# A nanobody against a Micrarchaeota acyl carrier protein

The target is acyl carrier protein from a Micrarchaeota archaeon: MDKKEVEKKVKGVVADVFDVSVKKLTPETDFVDDLHAKSMEIVELLAALEMEFGFRIPQRGVRDNRTVGQAVEYMYKRAKKLKK

The starting nanobody, numbered sequentially along its chain: QVQLVESGGGSVQAGGSLRLSCAASGYTGGILVFGWFRQAPGKEREGVAALIPARGRTYYADSVKGRFTVSLDNAKNTVYLQMNSLKPEDTALYYCAAVQEVGFFGGLLDVDEYWGQGTQVTVSA

Every structure here is computed, and every outcome comes from comparing predicted interfaces rather than from measurement.

## CDR2 and the target helix

Q: Might swapping I to Y at binder position 52 be expected to weaken binding?

A: Yes, far poorer binding is expected. I52 in CDR2 rests against target M40 and E44, and with tyrosine the nanobody finds no reliable placement. The larger ring probably does not fit. The starting design remains the baseline.

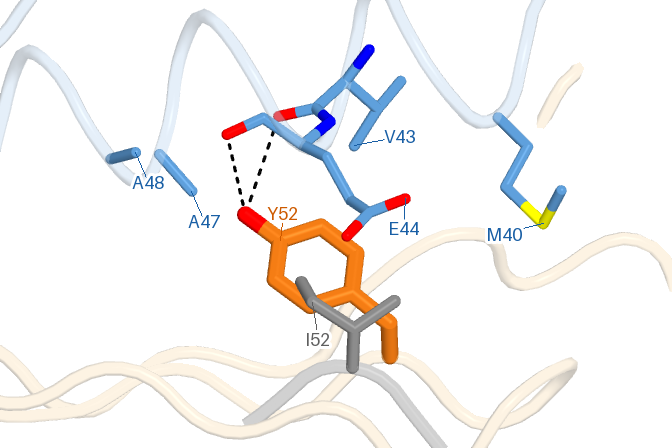
I to Y at position 52 near target M40, V43, E44 and A47, with the old side chain gray, the new one orange and target residues blue. These views use one predicted model apiece and draw its polar contacts as dashes; a bond that most other predictions lack is treated as absent in the text.

Q: Should we expect A to L at position 50 to leave binding intact, or change it?

A: Change it, for the worse, in the prediction. A50 touches target M51. Leucine also reaches target A47, but binder F37 loses target M51 and R56, and binder R57 loses its salt bridge to target D16. The bulk may push its neighbours away.

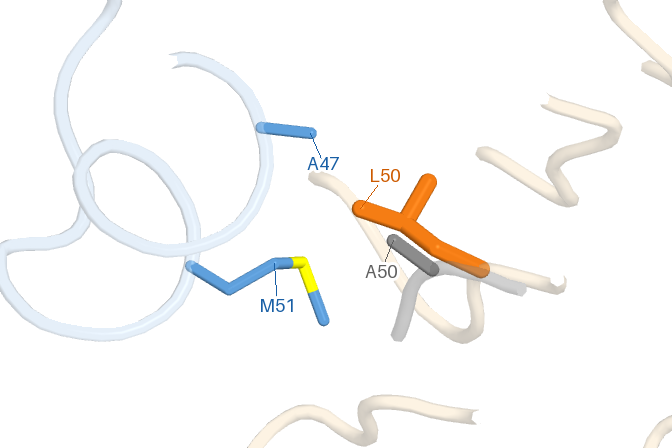
A to L at position 50, beside target A47 and M51.

Q: Does A to S at position 50 hurt or help predicted binding?

A: It hurts. Serine only grazes target A47 and M51, while binder R57 trades its salt bridge with target D19 for one with E44. A hydroxyl probably suits this greasy spot less well than alanine's methyl, so A50 stays.

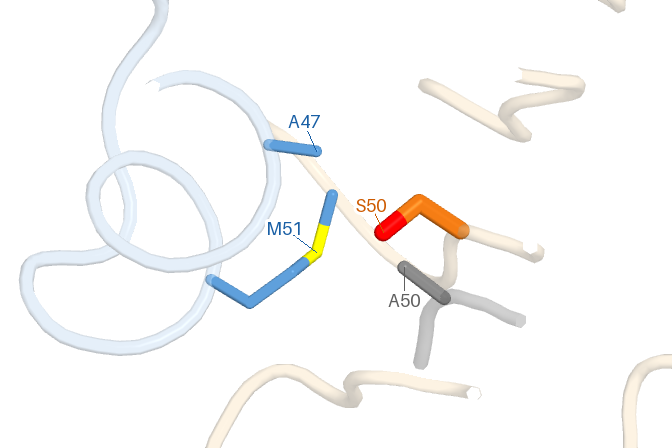
A to S at position 50, beside target A47 and M51.

## CDR1 and CDR3 around target V43

Q: Is a variant with L to D at position 32, F to P at 104 and L to A at 109 predicted to bind more strongly than the baseline?

A: No, about equally. Binder positions 32 and 109 both let go of target V43 but keep M40 and S39 respectively. Position 104 loses a faint touch on target S39. The contacts do not explain why these losses cost so little, and the swaps are not kept.

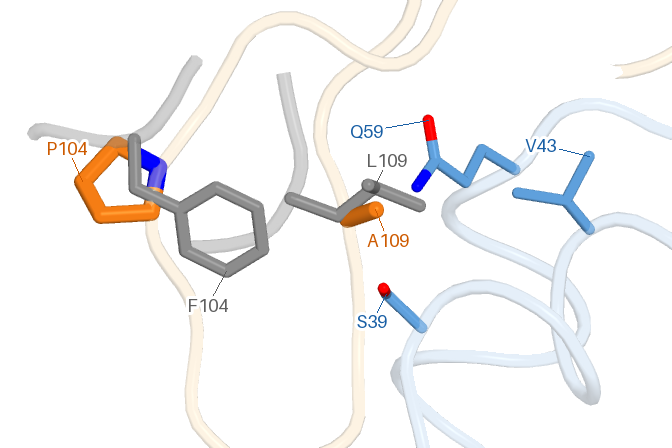
L to A at position 109 and F to P at 104, with target S39, V43 and Q59.

Q: Does L to I at position 32 leave predicted binding unchanged?

A: No, it goes up. Isoleucine meets the same target M40 and V43, and binder L108 gains contact with target K38. Branching closer to the backbone may fit this hydrophobic patch better here. This step becomes the baseline.

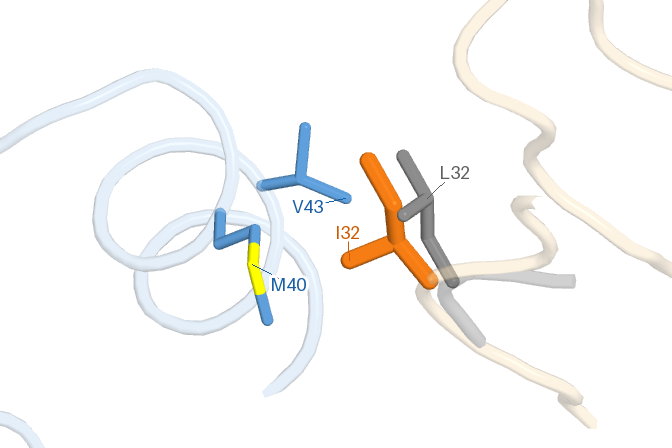
L to I at position 32, against target M40 and V43.

## CDR2 around target E44

Q: Might I to L at position 52 be expected to give poorer binding?

A: Yes, much poorer binding is predicted. Leucine still lies against target E44, but binder Y59 loses both its packing and its hydrogen bond there. The altered shape seems to shift CDR2, and new contacts from binder A54, R55 and R57 do not compensate.

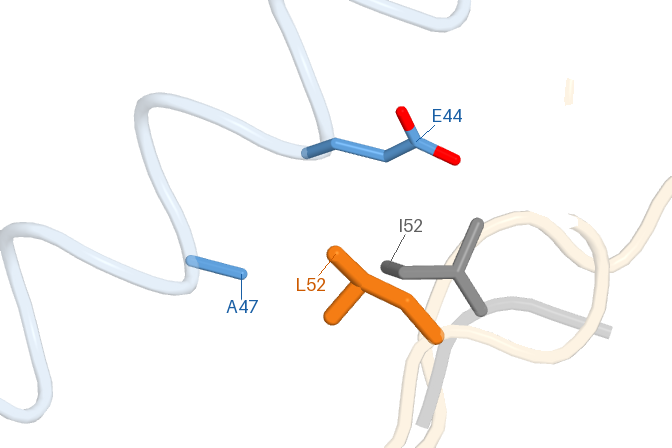
I to L at position 52, beside target E44 and A47.

Q: Should we expect I to L at position 52, together with A to R at 54, to preserve binding or change it?

A: Change it, with better binding predicted. L52 stays on target E44. Where A54 only brushed target M40, arginine lies along M40 and E41, hydrogen bonds to the V17 backbone and forms salt bridges with E41 and E44. Since L52 alone fares badly, R54 makes the difference, plausibly by matching the acidic patch. Both swaps enter the baseline.

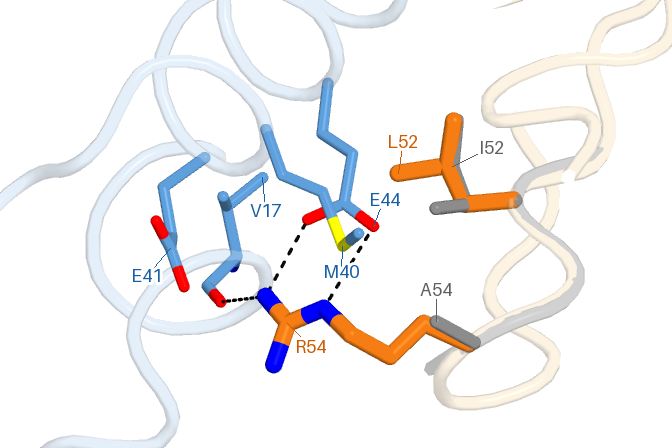
A to R at position 54 and I to L at 52, with target V17, M40, E41 and E44 and the old binder laid onto the new pose.

## CDR3 and the neighbouring loops

Q: Does F to P at position 104 help or hurt modelled binding?

A: It hurts. Neither residue holds a lasting contact with the target, though binder R54 stops packing against target E41. Proline restricts the backbone, so it may act by reshaping CDR3.

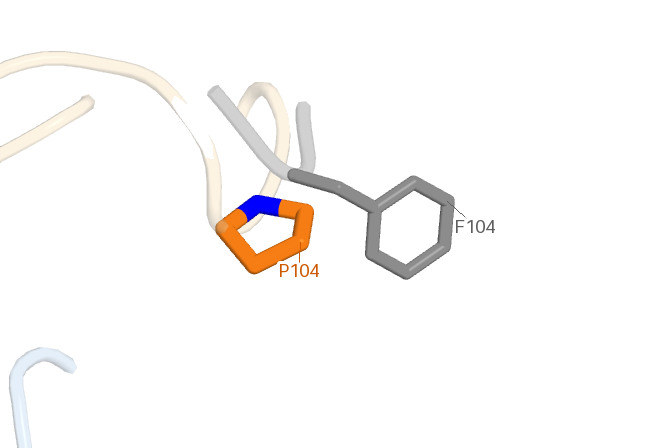
F to P at position 104, with no target residue close enough to draw.

Q: Is a variant with I to L at position 32 and G to S at 107 a stronger binder in the prediction?

A: No, far weaker. Position 32 keeps target M40 and V43 but loses E44, while position 107 makes no stable contact either way. Lost packing or the loss of glycine's flexibility could be responsible; this step cannot separate them.

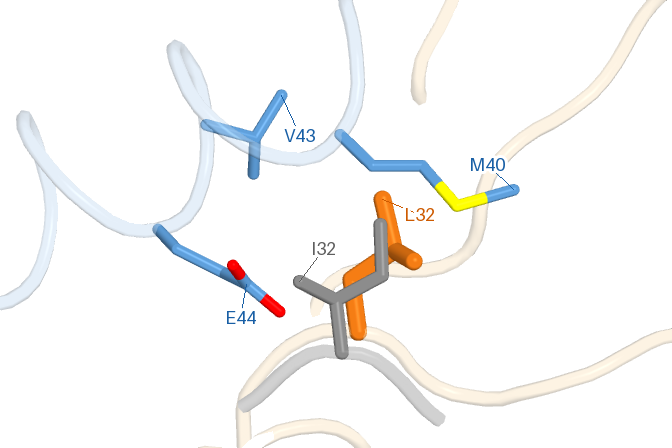
I to L at position 32, with target M40, V43 and E44.

Q: Do V to T at position 102 and F to Y at 105 leave computed binding unchanged?

A: No, it goes down. Neither position engages the target steadily, before or after. However, binder L109 trades target I42 and Q59 for S39, and binder V111 leaves target V43, suggesting that the more polar loop settles differently.

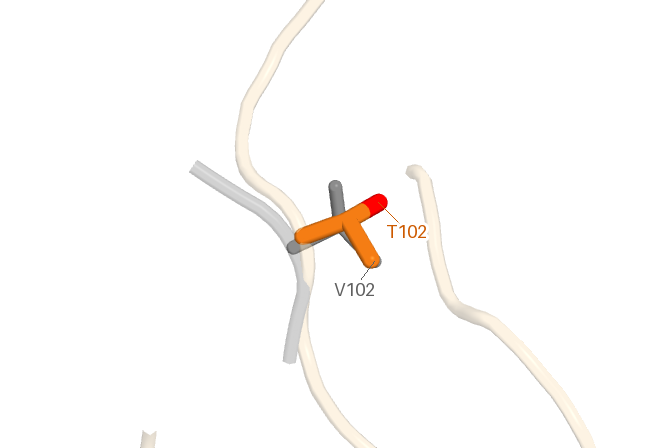
V to T at position 102, with no target residue close enough to draw.

Q: Might L to H at position 52, E to S at 101 and L to Q at 109 be expected to weaken binding?

A: Yes, the predicted loss is large. In the baseline, L52 contacts target E44, E101 hydrogen bonds to target S39, and L109 nestles against target I42, Q59 and V62. The variant has no dependable pose. Making two packing leucines polar is a plausible cause, but no swap is isolated.

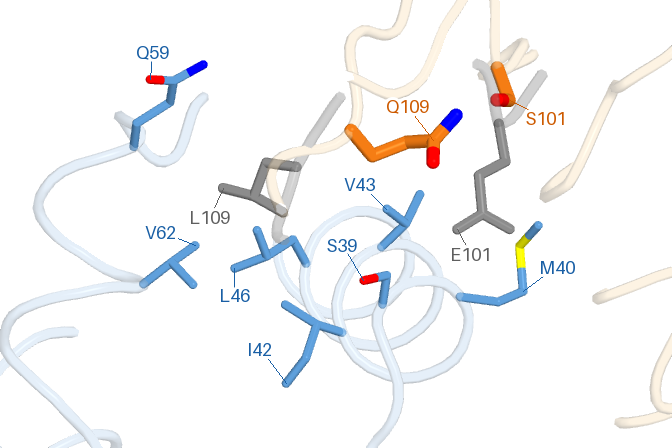
L to Q at position 109 and E to S at 101, with target S39, I42, Q59 and V62.

Q: Should we expect I to Y at position 32 to leave binding intact, or alter it?

A: Alter it, and much for the worse in the model. Tyrosine keeps target M40 and V43 but touches S39 instead of E44. Binder R54 also loses its salt bridge to target E44 and its packing on E41, so the ring may disturb CDR2 next door.

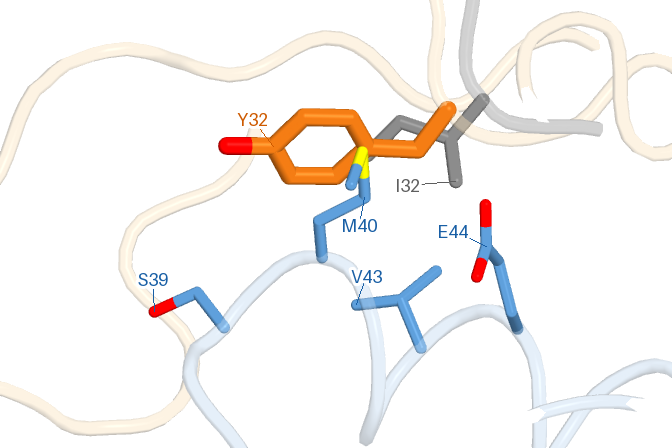
I to Y at position 32, with target S39, M40, V43 and E44.

Q: Do L to S at position 109 and E to F at 113 hurt or help predicted binding?

A: They hurt badly, leaving no convincing placement. Serine lacks the hydrophobic reach of L109 toward target I42, Q59 and V62, and phenylalanine cannot replace the salt bridge from E113 to target R56. Either loss could matter.

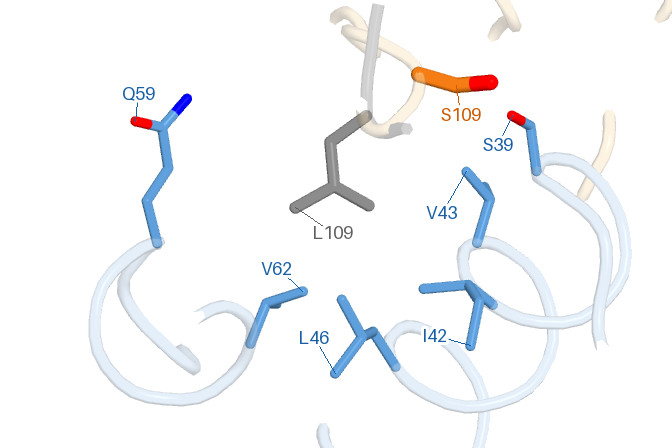
L to S at position 109, with target I42, L46, Q59 and V62.

Q: Is a variant with V to W at position 99 and L to Q at 108 expected to bind more strongly than the baseline?

A: No, much more weakly. Tryptophan turns a glancing touch on target V43 into real packing, but position 108 gives up target S39 and I42 and merely skims R63. Crowding at 99 or lost hydrophobic contact at 108 may outweigh the gain.

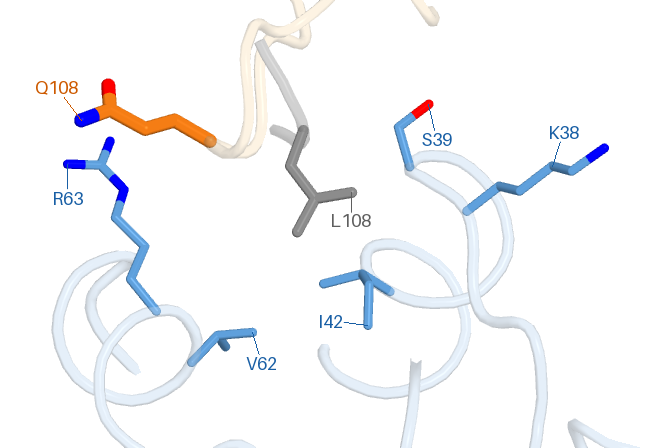
L to Q at position 108, with target K38, S39, I42 and R63.

## Along the target helix, from M40 to E52

Q: Do L to R at position 52, R to Y at 54 and Y to R at 59 leave predicted binding unchanged?

A: No, it falls sharply, and the pose becomes uncertain. The swaps put a long, charged side chain at 52, remove the charge that pairs with target E41 and E44, and take away the ring lying on target A48, M51 and E52. Their separate effects are unknown.

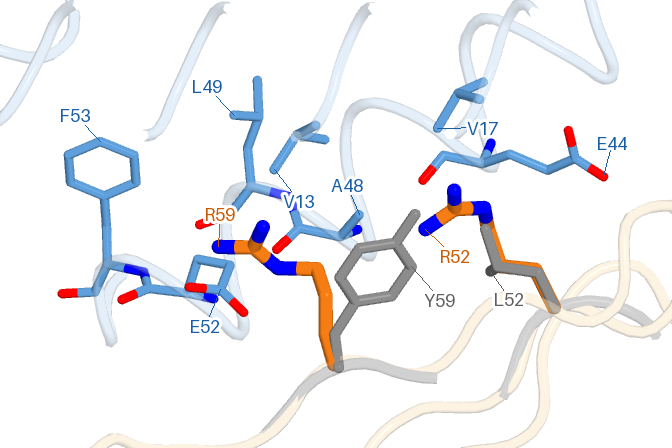
Y to R at position 59 and L to R at 52, laid onto the earlier design's pose, with target V17, E44, A48 and E52.

Q: Might V to I at position 99, V to T at 102 and G to L at 106 be expected to give poorer binding?

A: No, predicted binding is similar. Position 99 still only grazes target V43, and the other two form no lasting contacts. Binder L109 picks up target S39 and V43 as binder V111 lets go of V43, perhaps an even trade. The baseline stays.

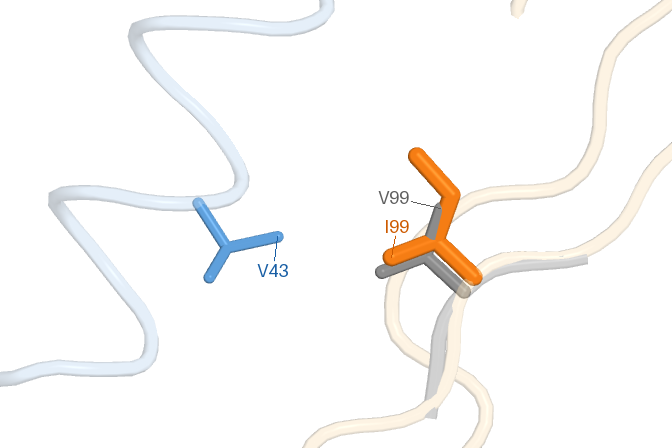
V to I at position 99, beside target V43.

Q: Should we expect I to L at position 32, V to T at 102 and D to Y at 112 to preserve binding or change it?

A: Change it, for the better, by prediction. This time L32 retains target M40, V43 and E44. T102 has no steady partner, while Y112 lightly touches target A47 and M51, which aspartate did not. Binder R55 gains a salt bridge to target E41 and packing on V17 and E44. No single swap can take the credit, and all three are kept.

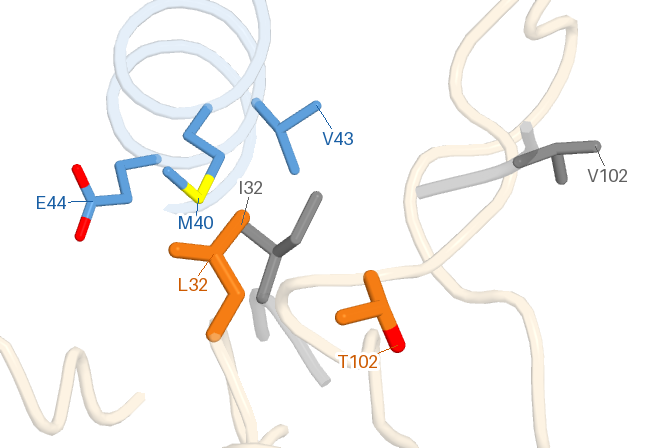
I to L at position 32 and V to T at 102, with target M40, V43 and E44.

## What this target wants

The best design overall is: QVQLVESGGGSVQAGGSLRLSCAASGYTGGILVFGWFRQAPGKEREGVAALLPRRGRTYYADSVKGRFTVSLDNAKNTVYLQMNSLKPEDTALYYCAAVQETGFFGGLLDVYEYWGQGTQVTVSA

It differs from the start by I to L at position 52, A to R at 54, V to T at 102 and D to Y at 112. Its interface is confidently modelled, and its predicted binding is far better.

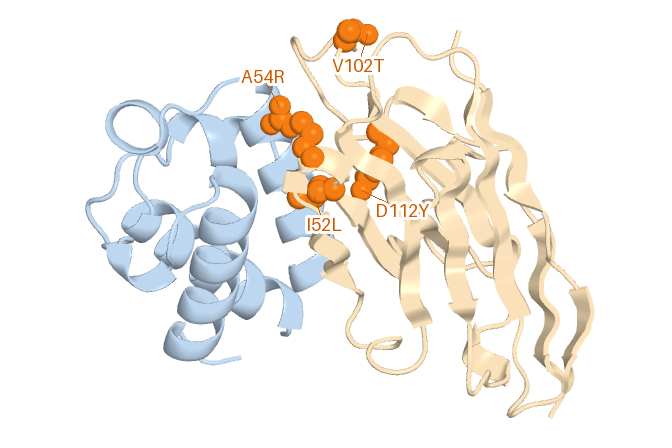
The final complex, with the target pale blue, the binder pale orange and side chains that differ from the start as orange spheres.

The predictions favor positive charge in CDR2, with R54 and R55 facing target E41 and E44, and R57 facing target D16. Framework D62 and K65 add salt bridges to target K9 and E52 respectively.

They also favor nonpolar packing of the right size: alanine at 50 against target M51, the Y59 ring across target A48 and M51, and leucine or isoleucine at 32, depending on context, against target M40 and V43. Position 52 suits isoleucine, or leucine when paired with R54. In CDR3, F105 covers target S39, M40 and V43, and V111 covers target L46 and A47.

They argue against tyrosine at 32 or 52, leucine or serine at 50 and, less certainly, polar replacements at 108 and 109, which appear only alongside other swaps. Even CDR3 positions with no steady target contact deserve care, since changing them can lower predicted binding.